# A minibinder against an Aeromicrobium MmcQ/YjbR family protein

One helical glutamate, contacted by four side chains of the starting binder, marks this site on an MmcQ/YjbR family DNA-binding protein from Aeromicrobium. Further acidic residues and hydrophobic patches flank it. Every structure and binding outcome here comes from computation, not experiment.

Target sequence: MGTAMTWDDVEAFLLRFPDTEKSTSWGMPGVKTGGTLVAWWRDRDDSPGCLAFKVDRAELEALVEDPDTPYFTIEHFRKFDSNAVLVRPEDVDPAELREQLTEAWIVTAKVKVRKAWLAENGRDA

Starting binder: SPLDFEEILGMSNYEAMLVLRRGLRRFAGSEDASPRDVKRAASLYRTYIKHRDPEALRAAIAIMN

Predicted complex (target, then binder):
Amino acid sequence: MGTAMTWDDVEAFLLRFPDTEKSTSWGMPGVKTGGTLVAWWRDRDDSPGCLAFKVDRAELEALVEDPDTPYFTIEHFRKFDSNAVLVRPEDVDPAELREQLTEAWIVTAKVKVRKAWLAENGRDA
Amino acid sequence: SPLDFEEILGMSNYEAMLVLRRGLRRFAGSEDASPRDVKRAASLYRTYIKHRDPEALRAAIAIMN
């Protein structure tokens, strides 16, 4: 397993996607696409040292109910019906995390932007 | 490159998700994929992930291969 991604690594990776920008939400650094959060650094008492990122709602249970994945949720996310999950970056291979972040951008991006990216990159991604 | 029904059916749900996401991404970027087929493949993928329906998996693979 390679060196775990830092927030700076995650941010840099995501900013390579179209229509992305740095953000701060509730004091937490993040990346948005089309004005919607893709991922953010949620280092809080209920999620110390954690990365939050968006997922397809159809995938939520498969990710967080499977005890063999490093992905999890918390009561705060369940309370607000969040489509995001949490992970400690040291618990996931960087190559796997980059794949999850790519999907986070895909699911969050505006339709025309996503379609253009997939036409250009989907065969090789 | 072609997705294999029996291989994917035997994977953990998480591993199947990773493989099928990649296949769907590749299909969606293909010049041969119509918007209609992309939407249908994505819907069948979601049905498989939510309900583990083997027929949804078979149908999704048939579109994406």
């Amino acid at each position: 397993m390679g060196t775990a991604m830092t927030w700076d690594d995650v941010e840099a990776f995501l900013l390579r996607f179209p229509d992305t920008e740095k953000s701060t939400s509730w004091g937490m650094p993040g990346v948005k696409t089309g004005g919607t959060l893709v991922a953010w650094w949620r280092d809080r008492d209920d999620s110390p040292g954690c990365l939050a990122f968006k997922v397809d709602r159809a995938e939520l249970e498969a990710l967080v109910e499977d005890p063999d994945t490093p992905y999890f949720t918390i009561e705060h996310f369940r309370k607000f019906d969040s489509n995001a999950v949490l992970v400690r970056p040291e618990d996931v291979d960087p190559a796997e995390l980059r794949e999850q972040l790519t999907e986070a951008w895909i699911v969050t991006a505006k339709v025309k932007v996503r379609k253009a990216w997939l036409a250009e990159n989907g065969r090789d991604a | 490159s072609p997705l294999d029904f029996e291989e994917i059916l035997g994977m953990s749900n998480y591993e199947a998700m990773l493989v099928l996401r990649r296949g769907l991404r590749r299909f969606a970027g293909s010049e041969d994929a119509s918007p209609r087929d992309v939407k249908r493949a994505a819907s069948l993928y979601r049905t498989y992930i939510k309900h583990r329906d083997p027929e949804a998996l078979r149908a999704a693979i048939a579109i994406m291969n």

The binder meets that glutamate, target E59, with M17 and R21 from helix 2 and Y45 and I49 from helix 3. Each variant is compared with the working design, the best so far.

## The contact faces of helices 2 and 3

Y14R/R25H, both in helix 2, is predicted to bind worse than the starting design. Y14 lies against target L63, T69, Y71 and E96 and hydrogen-bonds to Y71, E96 and Q100, whereas arginine only pairs with E96. H25 exchanges salt bridges to target E99 and E103 for a hydrogen bond to E103. Either loss could outweigh the contacts gained elsewhere, and neither replacement is kept.

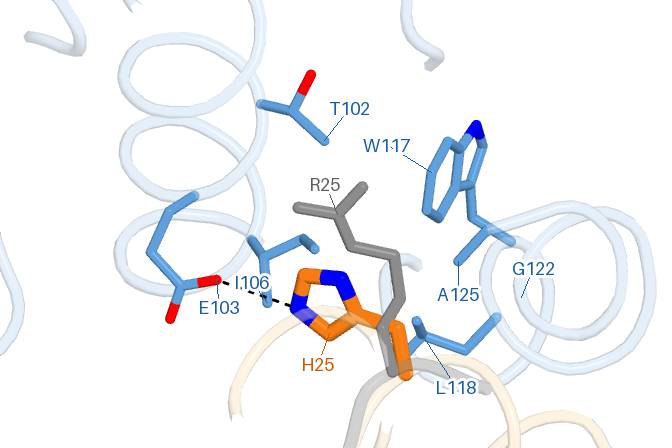
R25H near target E103, I106 and L118, with the old side chain gray, the new one orange and target residues blue. In every panel, a dashed line is a polar contact in that particular model; a bond that most other predictions lack is treated as absent in the text.

Carrying Y14M/Y45N, the binder is severely impaired in predicted binding relative to the working design. No reliable pose emerges. The pair removes both the ring beside target L63 and Y71 and the helix 3 hydroxyl that bonds to target E59, so the effects cannot be separated.

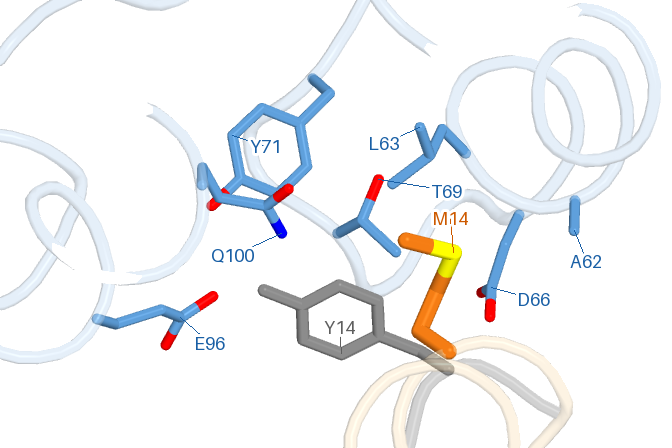
Y14M laid onto the earlier pose, near target L63, T69, Y71 and E96.

The modelled interaction of the K50E variant gains strength over the working design. In helix 3, lysine only grazes target A58, while glutamate rests against it. Closer packing may help, though it does not explain why a negative charge suits this acidic region. K50E is carried forward.

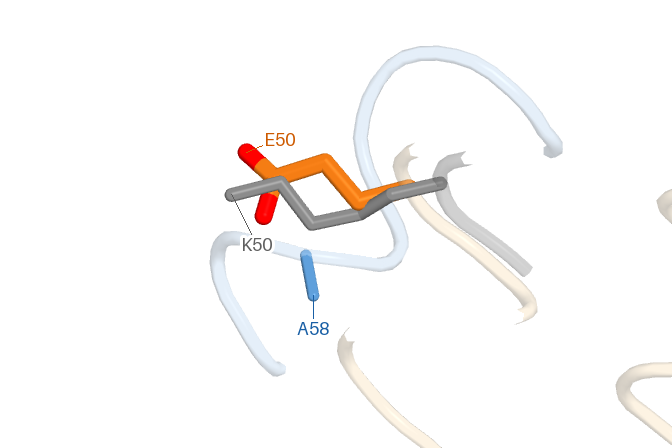
K50E beside target A58.

Against the updated working design, R25Y/G29S is predicted to be far worse. Tyrosine hydrogen-bonds to target E103 but cannot reproduce the salt bridges to E99 and E103. Further along helix 2, S29 bonds to the backbone of target G122, while binder A28 shifts from target L118 to R123. The lost charge is a plausible cause, although serine may contribute.

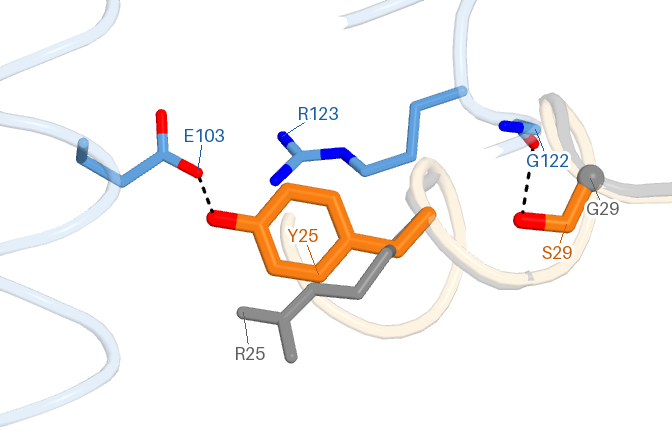
R25Y/G29S near target E103, G122 and R123, with the old binder laid onto the new pose.

With Y45F/R46E in helix 3, computed binding is greatly impaired, and the binder cannot be placed with confidence. Phenylalanine lacks the hydroxyl that bonds to target E59, and glutamate puts a like charge where R46 pairs with target D56. Either replacement could disrupt the hold on this acidic patch.

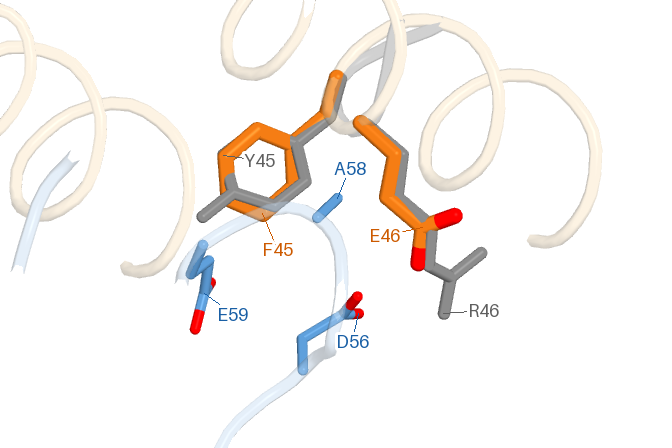
Y45F/R46E laid onto the earlier pose, near target D56, A58 and E59.

The interaction of the I49D variant loses much of its predicted strength, leaving no dependable pose. I49, in helix 3, lies against target E59. Aspartate probably sacrifices that packing while bringing two carboxylates together.

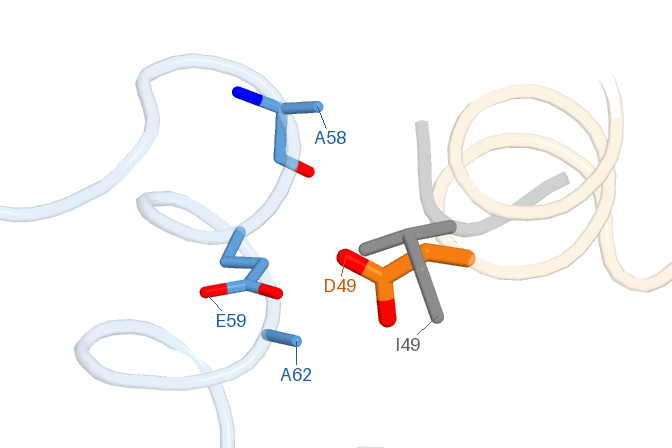
I49D near target A58, E59 and A62.

## The middle of helix 2

For L18K, the prediction is better binding than the working design. Leucine skims target Q100, and lysine touches target E96 just as lightly, while binder R25 gains packing against target T102 and E103. A positive charge plausibly suits this acidic helix even without a salt bridge. L18K joins K50E in the working design.

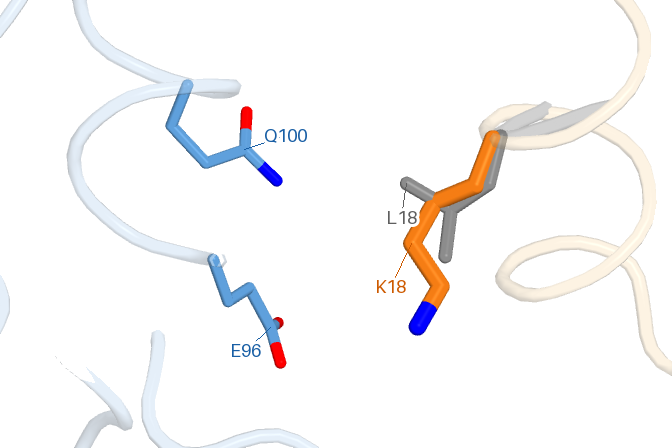
L18K near target E96 and Q100.

Carrying R22A, the binder is expected to bind far more weakly. R22 only brushes target A125, and alanine makes no lasting contact. However, binder R25 loses its salt bridge to target E99 and its packing against T102 and E103. R22 may therefore act indirectly, through its charge or by supporting R25.

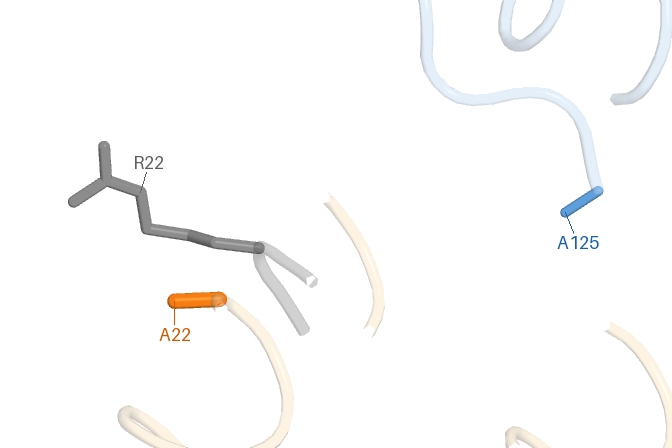
R22A near target A125.

The K18R variant roughly keeps the predicted strength of the working design. Arginine forms salt bridges to target E96 and E99, but binder R25 gives up its own bridge to E99 and its packing against target T102 and E103. Gains and losses appear to cancel, and K18 stays.

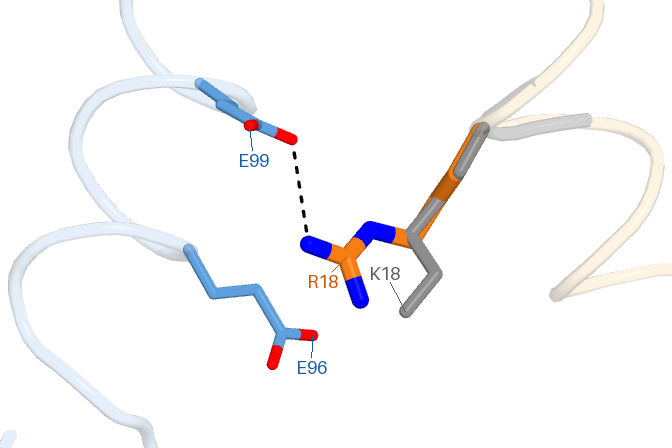
K18R near target E96 and E99.

R21K and the working design come out about equivalent in computed binding. Lysine preserves the salt bridge to target E59 and the packing against E103, but not the hydrogen bond to Q100. Binder K18 also gains a bridge to target E96. Either long, positive side chain seems adequate here, and R21 is retained.

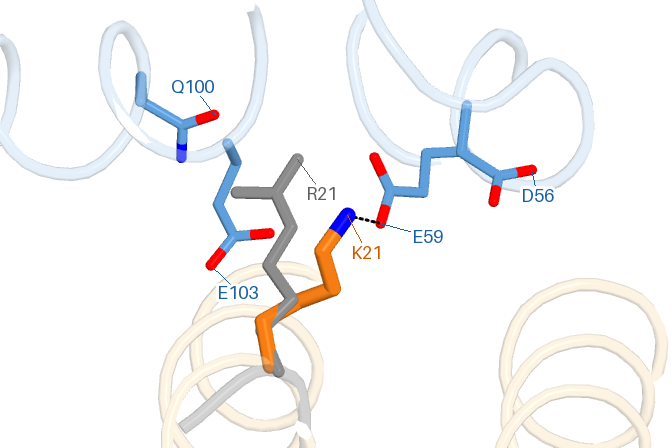
R21K near target E59, Q100 and E103.

With R25K, the binder is severely impaired in modelled binding. R25 bridges target E99 and E103, bonds to the E99 backbone and lies against T102, E103, I106, L118 and A125. Lysine retains only the A125 contact, and binder R26, A28 and R46 also lose contacts. Charge alone appears insufficient, perhaps because arginine's longer reach and broad guanidinium group let it engage several partners at once.

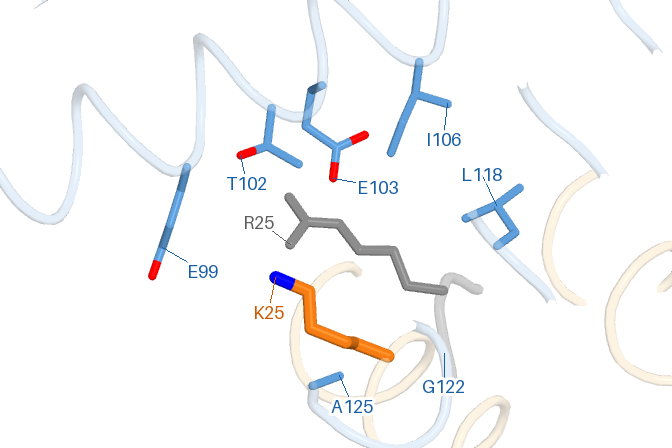
R25K among target E99, E103, I106, L118 and A125.

## The patch around target L63

The interaction of the Y14N variant is predicted to be far weaker than that of the working design, and its pose is uncertain. Asparagine can form hydrogen bonds, but is probably too short to reach target E96 while covering L63, T69 and Y71 as tyrosine does. A need for the ring also fits the earlier arginine and methionine variants.

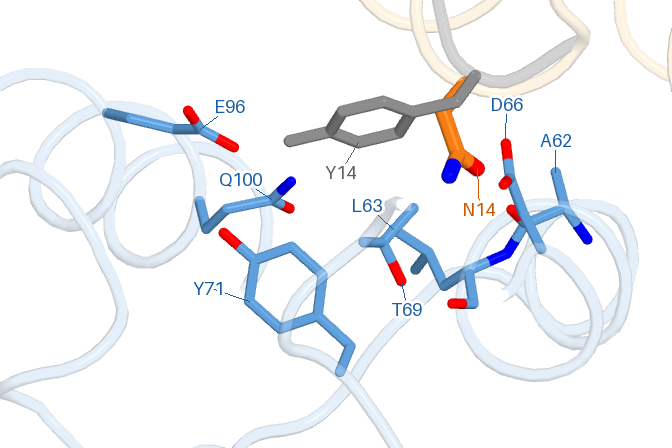
Y14N laid onto the earlier pose, near target L63, T69, Y71 and E96.

M17Q/E50D is computed to bind far worse, with no trustworthy pose. Glutamine introduces a polar amide where M17 of helix 2 rests on target E59 and L63. Aspartate shortens the helix 3 side chain that reaches target A58. The share of each replacement is unresolved.

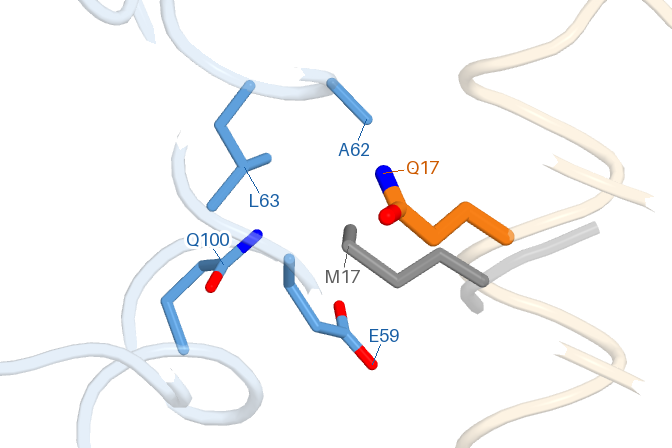
M17Q near target E59, A62 and L63.

## The target's C-terminal helix and its surroundings

Carrying P2R/P35E, the binder improves on the working design in predicted binding. Neither proline contacts the target steadily, and nor does the new loop residue R2. E35, in helix 3, forms a salt bridge to target K115. That bridge is the likeliest explanation, but neither replacement is tested alone. Both are carried forward.

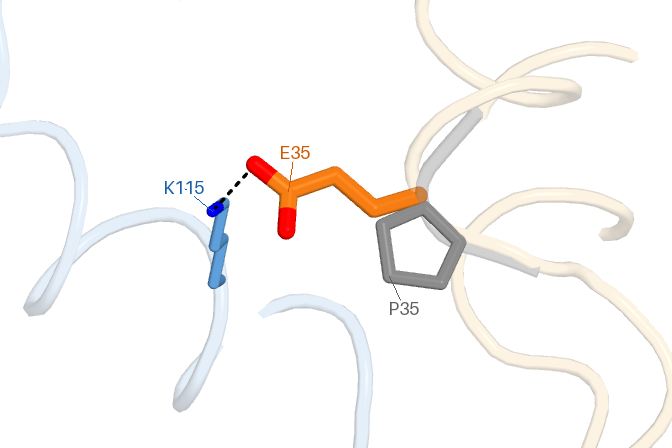
P35E beside target K115.

The modelled interaction of the A28M variant loses strength against this working design. Alanine and methionine both contact target L118 from helix 2. Binder K18 and R26 gain contacts, but R21 loses a salt bridge to target E103 and R25 loses packing against it. The bulkier side chain may nudge the helix out of position.

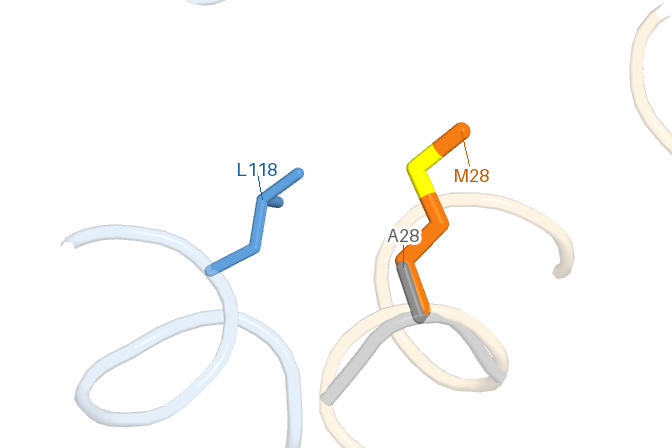
A28M beside target L118.

R25Y alone is predicted to be far worse than the working design. Tyrosine hydrogen-bonds to target E103 and still touches I106 and L118, but both salt bridges and the bond to the E99 backbone disappear. Aromatic packing apparently cannot compensate, and the large loss occurs without G29S.

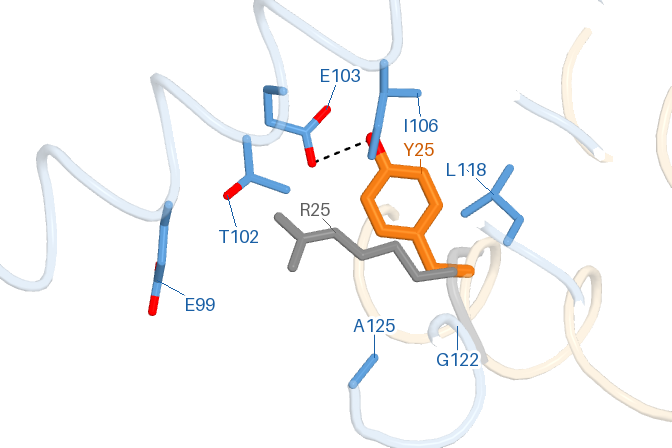
R25Y among target E99, E103, I106 and L118.

## The complete interface

The best design carries P2R/L18K/P35E/K50E and is predicted to bind far better than the start, with a confidently modelled interface.

Final binder: SRLDFEEILGMSNYEAMKVLRRGLRRFAGSEDASERDVKRAASLYRTYIEHRDPEALRAAIAIMN

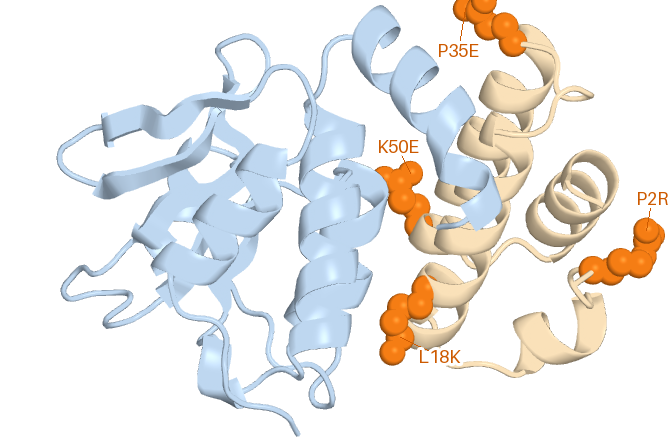
The final complex, with the target pale blue, the binder pale orange and side chains that differ from the start as orange spheres.

The predictions favor a positively charged helix 2 facing the target's glutamates. Binder position 25 calls for arginine, since lysine and tyrosine each cost heavily. R22, which pairs with target E99 in the final model, is also worth keeping, while positions 18 and 21 accept lysine or arginine. Packing is best served by tyrosine at 14 against target L63, T69 and Y71, a small residue at 28 against L118, and isoleucine at 49 against E59.

Glutamate is favored at binder position 50. Paired replacements give less certain support for M17 against target L63, Y45 and R46 facing target E59 and D56, and E35 opposite target K115. The predictions argue against acidic residues at binder position 49 and probably 46, added bulk at 28, and removal of the ring at 14 or the arginines at 22 and 25.